# Shaping a minibinder for a VapC45 protein

A lone cysteine sits on a helix of the target, a VapC45 PIN-like domain-containing protein from Verrucomicrobiota. The site around it combines hydrophobic side chains on strands with loops carrying both acidic and basic residues.

The target sequence: MRIYFDENFSHRIVSGMSEFQKAKPSEGISVIWTPDEFGKGAKDEEWSIVLTQDINIHRTRAQWEMCQQNKIGIFFFKPPRAGWSHWVIVREVVNRWEEIKLLAKQKRPFGFVIEQRKKKIVPL

The starting minibinder, 64 residues long: MMTIEEAKAQLREILRELKAGPVTREQRREGRFRLFLSMIVMIRSGSQDPELRALRREVFARVR

This is the structural model for those sequences.
């Protein structure tokens, strides 16, 4: 499984999550900042999912429809009113990581919303 | 479905606009949208097209 973070995430957060995930190599999970961070073809190996902070995936529906048409699984970290400060988004990603991995086993396409103040990850 | 060549064409178009003058809010939003679309195209196709990667980096630098 390949977990892609879009460009709206700090590369350092993604590198940190990649190092944490390396402690569980048998899970077969690669953590990637964007698809252009890899110099090799990825499609032959694993399922791909996208983690995004881009509010347009939630607001415009057109991006979500594109994900559905392309068989993409996506998790949207909905910005709180104050926005995602560095340590807040770090805690959110870490706290949700196990549930994200579990939900990511579903057949694509899927879409989920993660909100700071809601315990449950809900359908997009 | 969008192809690699279509994704590159869309990025070239917005990049010309981003280079032509002060970057507007609407151009930032459009650039980020086209970056997202090209990400989906790359993931689905598994493409490592060097021109697409270069275009994505140039657009990203201007829409941060």

The binder's second helix lays Phe36 against that cysteine, Cys67, while its third helix reaches the target's Glu7 and Asp36. All structures and changes in binding here come from computation, not experiment. Each trial modifies the incumbent, the best design so far.

## Trial 1: L37N

L37N, in the binder's second helix, ranks better and is kept. Both leucine and the more polar asparagine rest against target Met66. Elsewhere, binder Glu30 gains a salt bridge to target Arg59, binder Met2 reaches Met66, and binder Met42 trades target Pro35 and Asp36 for Phe38, so the benefit may be indirect.

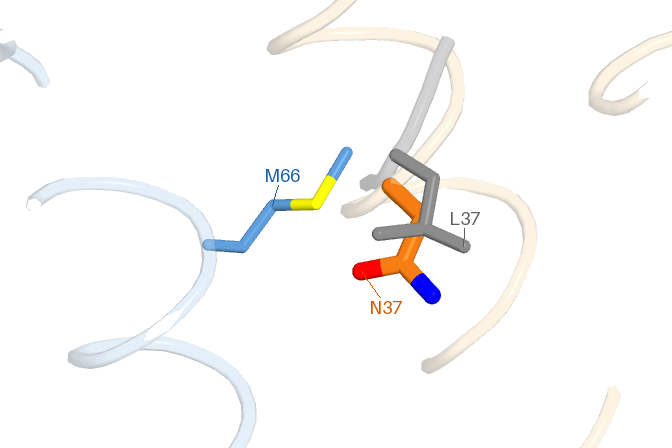
L37N beside target Met66, with the old side chain gray, the new one orange and target residues blue. These views use one predicted model apiece and draw its polar contacts as dashes; the text follows the consensus of the predictions, so the two can differ.

## Trial 2: R29D

R29D is predicted to be helpful and joins the incumbent. Old and new side chains alike only graze the target's loop residues Asn56 and Arg59. Direct contacts do not explain the gain, though a negative charge plausibly suits the neighborhood of Arg59 better than a positive one.

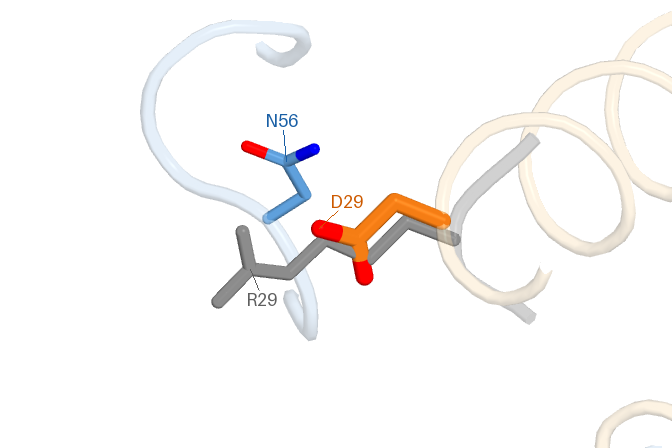
R29D with target Asn56.

## Trial 3: F36N and I43P

Together, F36N and I43P underperform in silico and are dropped. Binder residue 36 leaves target Gln63, Cys67 and Ile74 to hydrogen-bond with Asp6, residue 43 loses target Tyr4 and Ile72, and the binder shifts position. Lost hydrophobic packing or proline's disruption of the helix could be responsible.

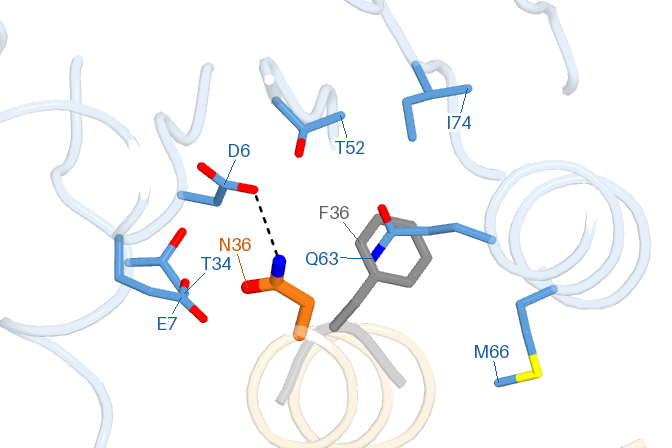
F36N among target residues including Asp6, Gln63 and Ile74.

## Trial 4: F33S and N37V

Predicted binding is much weaker with F33S and N37V, so the incumbent stands. Binder Phe33 lies across target Arg59, Ala62 and Gln63, whereas serine scarcely reaches Arg59, and binder Glu30 loses its salt bridge. Valine still meets target Met66. The missing ring is a likely cause, though neither replacement is tested alone.

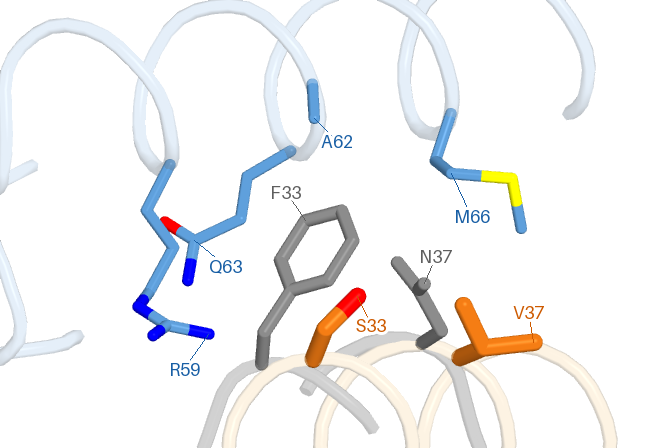
F33S and N37V with target Arg59, Ala62, Gln63 and Met66.

## Trial 5: E30L and R44K

The pair E30L and R44K ranks worse and is set aside. Uncharged leucine cannot keep the salt bridge to target Arg59. Lysine stays against target Asn70, adding a hydrogen bond to its backbone and contact with Ile72. The lost charge pair may outweigh these additions, or lysine may carry its own cost.

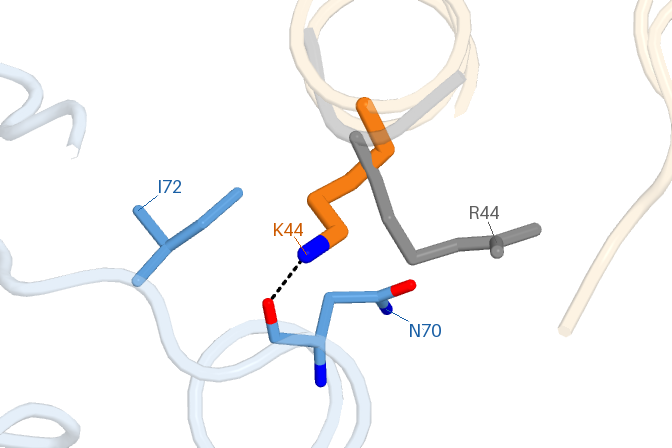
R44K beside target Asn70 and Ile72.

## Trial 6: M42L and R56G

Combining M42L with R56G is predicted to be very damaging, and the incumbent stays. Leucine preserves methionine's contact with target Phe38. Glycine, however, removes the third helix's salt bridge to target Glu7 and may loosen that helix, making it the likelier culprit.

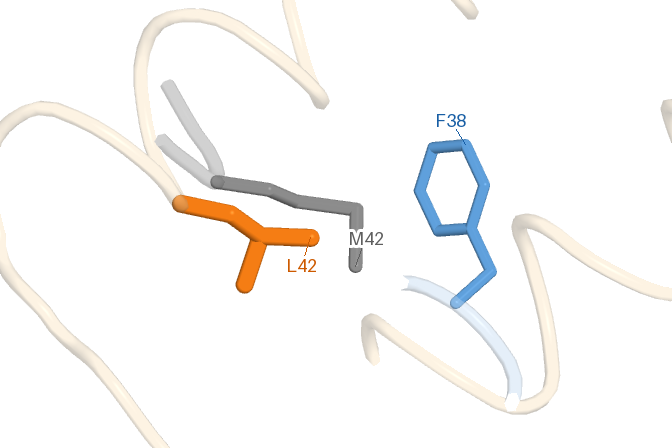
M42L next to target Phe38.

## Trial 7: F60L

F60L, in the third helix, is predicted to be harmless but no improvement, so phenylalanine stays. Leucine leans on target Glu7 as the ring does, suggesting that this contact does not require an aromatic side chain.

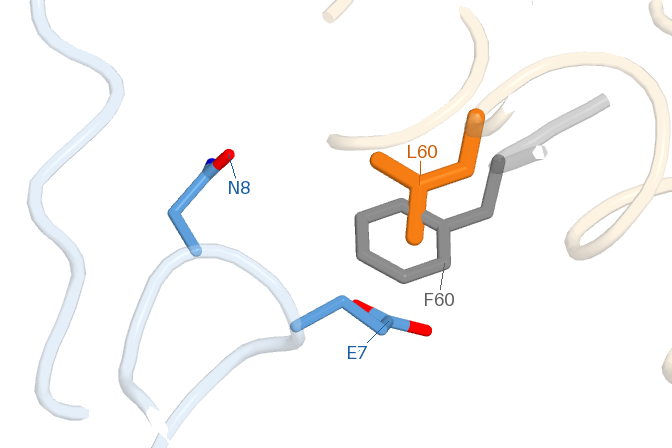
F60L with target Glu7 and Asn8.

## Trial 8: M42L and S45D

With M42L and S45D, the design outperforms the incumbent in silico, and both are carried forward. Leucine keeps the contact with target Phe38, while binder residue 45 has no lasting partner before or after. Binder Asp29 gains a salt bridge to target Arg59, and binder Phe36 reaches target Phe76. These gains may explain the result, but neither replacement can take sole credit.

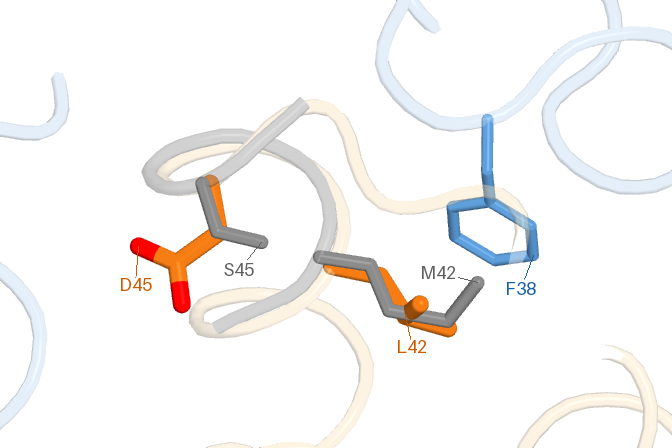
M42L and S45D, shown with target Phe38.

## Trial 9: E30D and F36A

E30D with F36A ranks far worse and is discarded. The binder can no longer be placed reliably, so its new contacts are unknown. Alanine removes the ring that meets target Gln63, Cys67, Ile74 and Phe76, and aspartate shortens the acid paired with target Arg59. Either could matter.

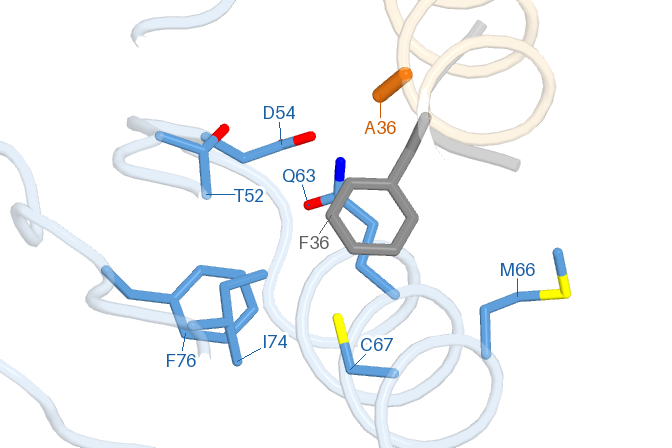
F36A amid target residues including Gln63, Cys67, Ile74 and Phe76.

## Trial 10: F60W

Predicted binding is stronger with F60W, which enters the incumbent. Tryptophan keeps the contact with target Glu7 and extends to Asn8. Binder Arg32 also gains a hydrogen bond to Asn8 and a salt bridge to target Asp54. The larger ring probably covers loop surface that phenylalanine and leucine miss.

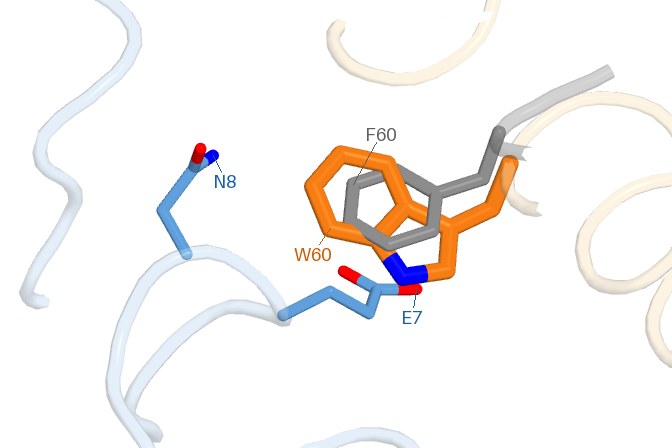
F60W beside target Glu7 and Asn8.

## Trial 11: F33L

F33L ranks about level with the incumbent and is not adopted. Leucine holds target Ala62 but gives up Arg59 and Gln63, and binder Glu30 loses its salt bridge. Binder Arg32 moves against Arg59, adding packing but bringing like charges together. A new hydrogen bond from binder Arg53 to the backbone of target Asp36 may offset the losses.

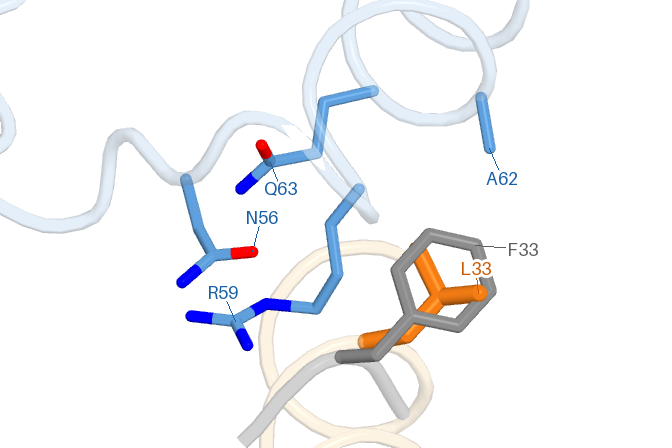
F33L with target Asn56, Arg59, Ala62 and Gln63.

## Trial 12: M2W and R56Y

M2W plus R56Y is predicted to be very harmful, and neither is kept. Binder residue 2, in a loop, loses target Met66. Tyrosine at binder position 56 still touches target Phe38 but offers Glu7 a hydrogen bond in place of a salt bridge. As with R56G, lost charge is a plausible cause, entangled with a second replacement.

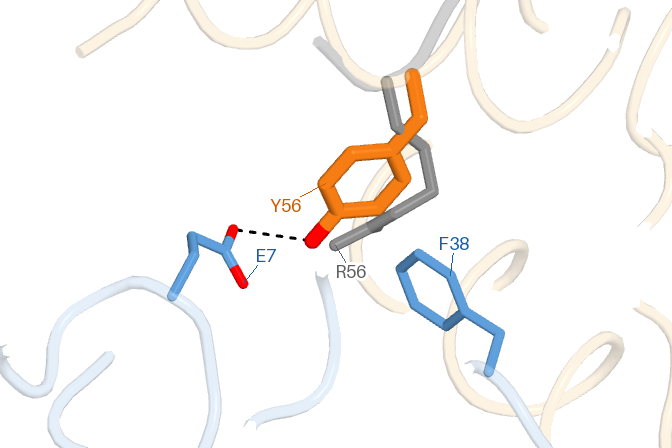
R56Y with target Glu7 and Phe38.

## Trial 13: F33L and E58R

F33L and E58R together are predicted to be tolerated, leaving the ranking about even and the incumbent in place. Leucine again retains only target Ala62. Binder residue 58 makes no steady contact with either charge, and the resemblance to F33L alone suggests that the reversal matters little.

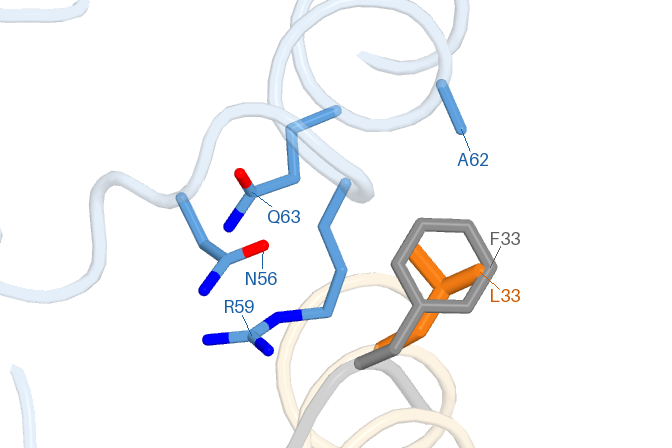
F33L near target Asn56, Arg59, Ala62 and Gln63.

## Trial 14: Q48N

Predicted binding hardly changes with Q48N, so glutamine remains. This binder loop residue hydrogen-bonds to the backbone of target Phe38, and asparagine also engages that of Gly39. Either amide seems adequate, and the extra bond brings no clear advantage.

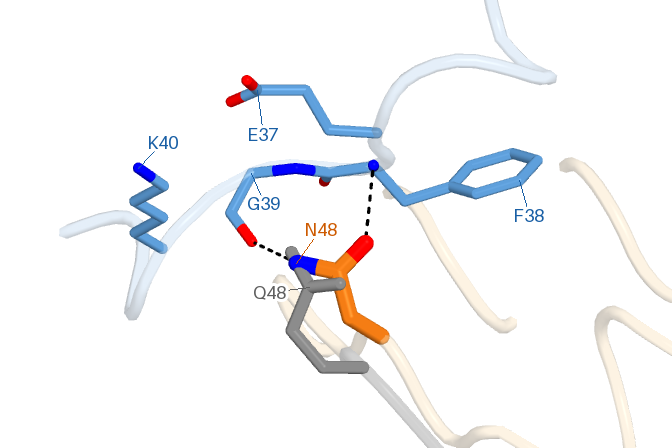
Q48N along target Glu37, Phe38, Gly39 and Lys40.

## Trial 15: I40A

I40A underperforms in silico and is dropped. From the second helix, alanine still touches target Met66 and Asn70 but falls short of Ile72 on a strand. Although binder Ile43 picks up that contact, isoleucine's bulk at position 40 probably fills the space better.

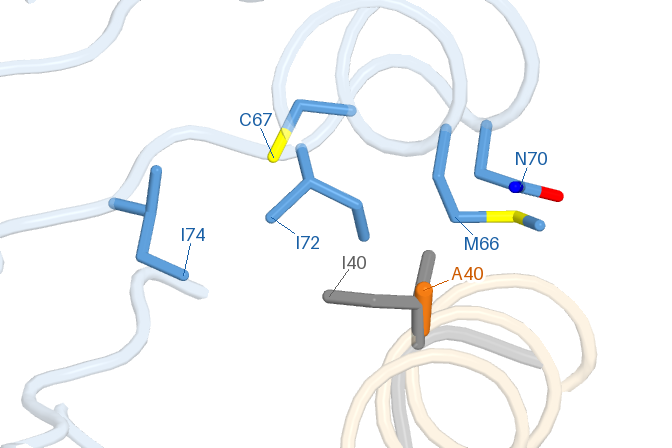
I40A among target residues including Met66, Asn70 and Ile72.

## Trial 16: I43F

The replacement I43F ranks far worse, so isoleucine stays. The ring keeps target Tyr4 and exchanges Phe38 for Thr34 and Val50, while binder Asn37 and Met39 lose target Met66 and Phe38, respectively. Phenylalanine may be too bulky here, disturbing its neighbors' packing.

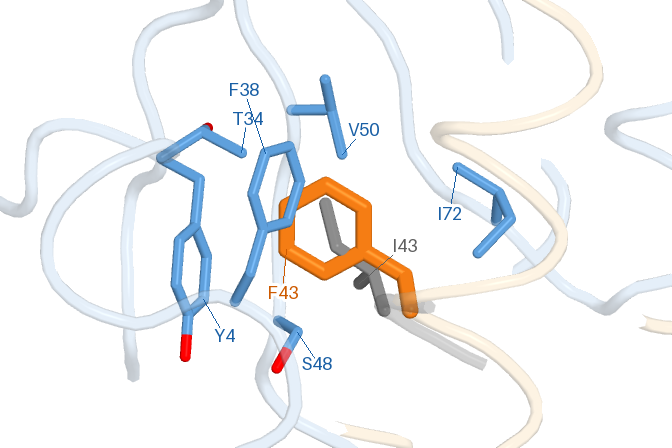
I43F among target residues including Tyr4, Thr34, Phe38 and Val50.

## Trial 17: R44Q

R44Q makes predicted binding much weaker and is rejected. Glutamine still lies against target Asn70 but loses arginine's hydrogen bond to it. Arginine's reach and charged tip may both matter, though the contacts only partly explain so large a drop.

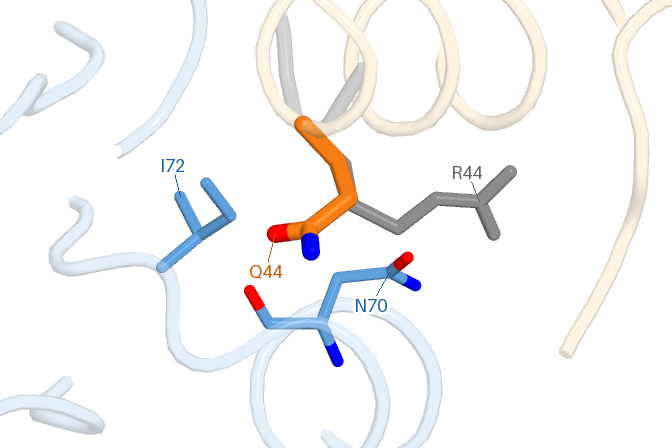
R44Q beside target Asn70 and Ile72.

## Trial 18: R32N

R32N is predicted to be damaging, and the incumbent holds. Arginine links target Asn8 and Asp54 through a hydrogen bond and a salt bridge, whereas the short, neutral asparagine only brushes Asp54. Binder Trp60 also loses Asn8, suggesting that Arg32 and Trp60 support each other.

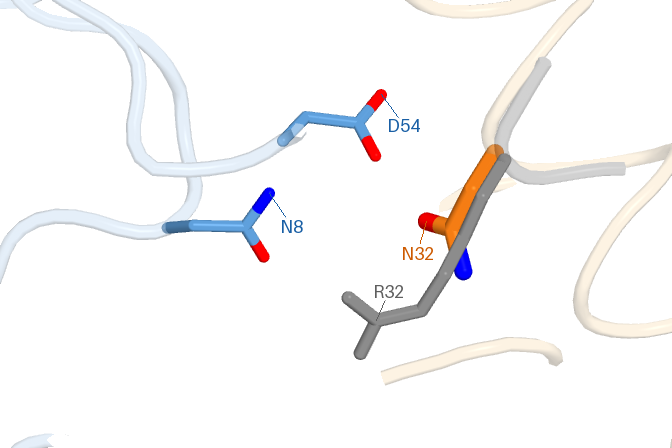
R32N with target Asn8 and Asp54.

## The design with R29D, L37N, M42L, S45D and F60W

The best design is the one from trial 10. It ranks far better than the start, and its interface is predicted with confidence.

Its sequence: MMTIEEAKAQLREILRELKAGPVTREQRDEGRFRLFNSMIVLIRDGSQDPELRALRREVWARVR

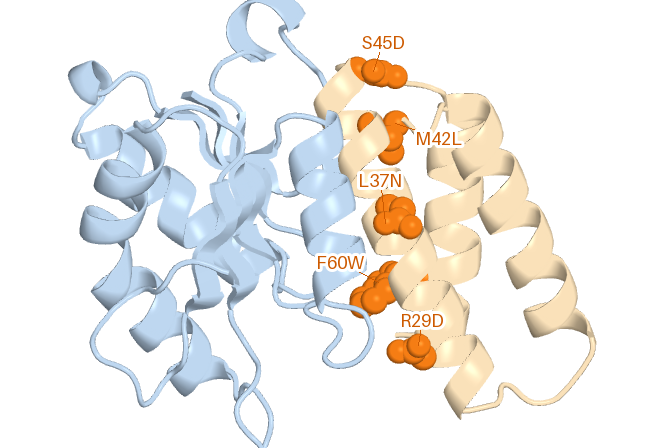
The final complex, with the target pale blue, the binder pale orange and side chains that differ from the start as orange spheres.

## What this target wants from a binder

The predictions favor a hydrophobic face on the binder's second helix. Phe36 lies against target Cys67, Ile74 and Phe76, Ile40 against target Met66 and Ile72, and Ile43 against target Tyr4, while binder Met39 and Leu42 meet target Phe38. Position 33 accepts phenylalanine or leucine, and position 37 prefers asparagine to leucine.

Around that face, they favor complementary polar groups: binder acids at 29 and 30 for target Arg59, and binder arginines at 32, 44 and 56 for target Asp54, Asn70 and Glu7, respectively. Tryptophan at binder position 60 covers target Glu7 and Asn8, while positions 48 and 58 appear more forgiving.

Single replacements argue against shrinking binder Ile40, enlarging Ile43 to phenylalanine, or trading Arg32 or Arg44 for a shorter amide. Paired replacements argue, less directly, against small residues at 33 or 36, lost charge at 30 or 56, and proline or glycine within the binder's helices.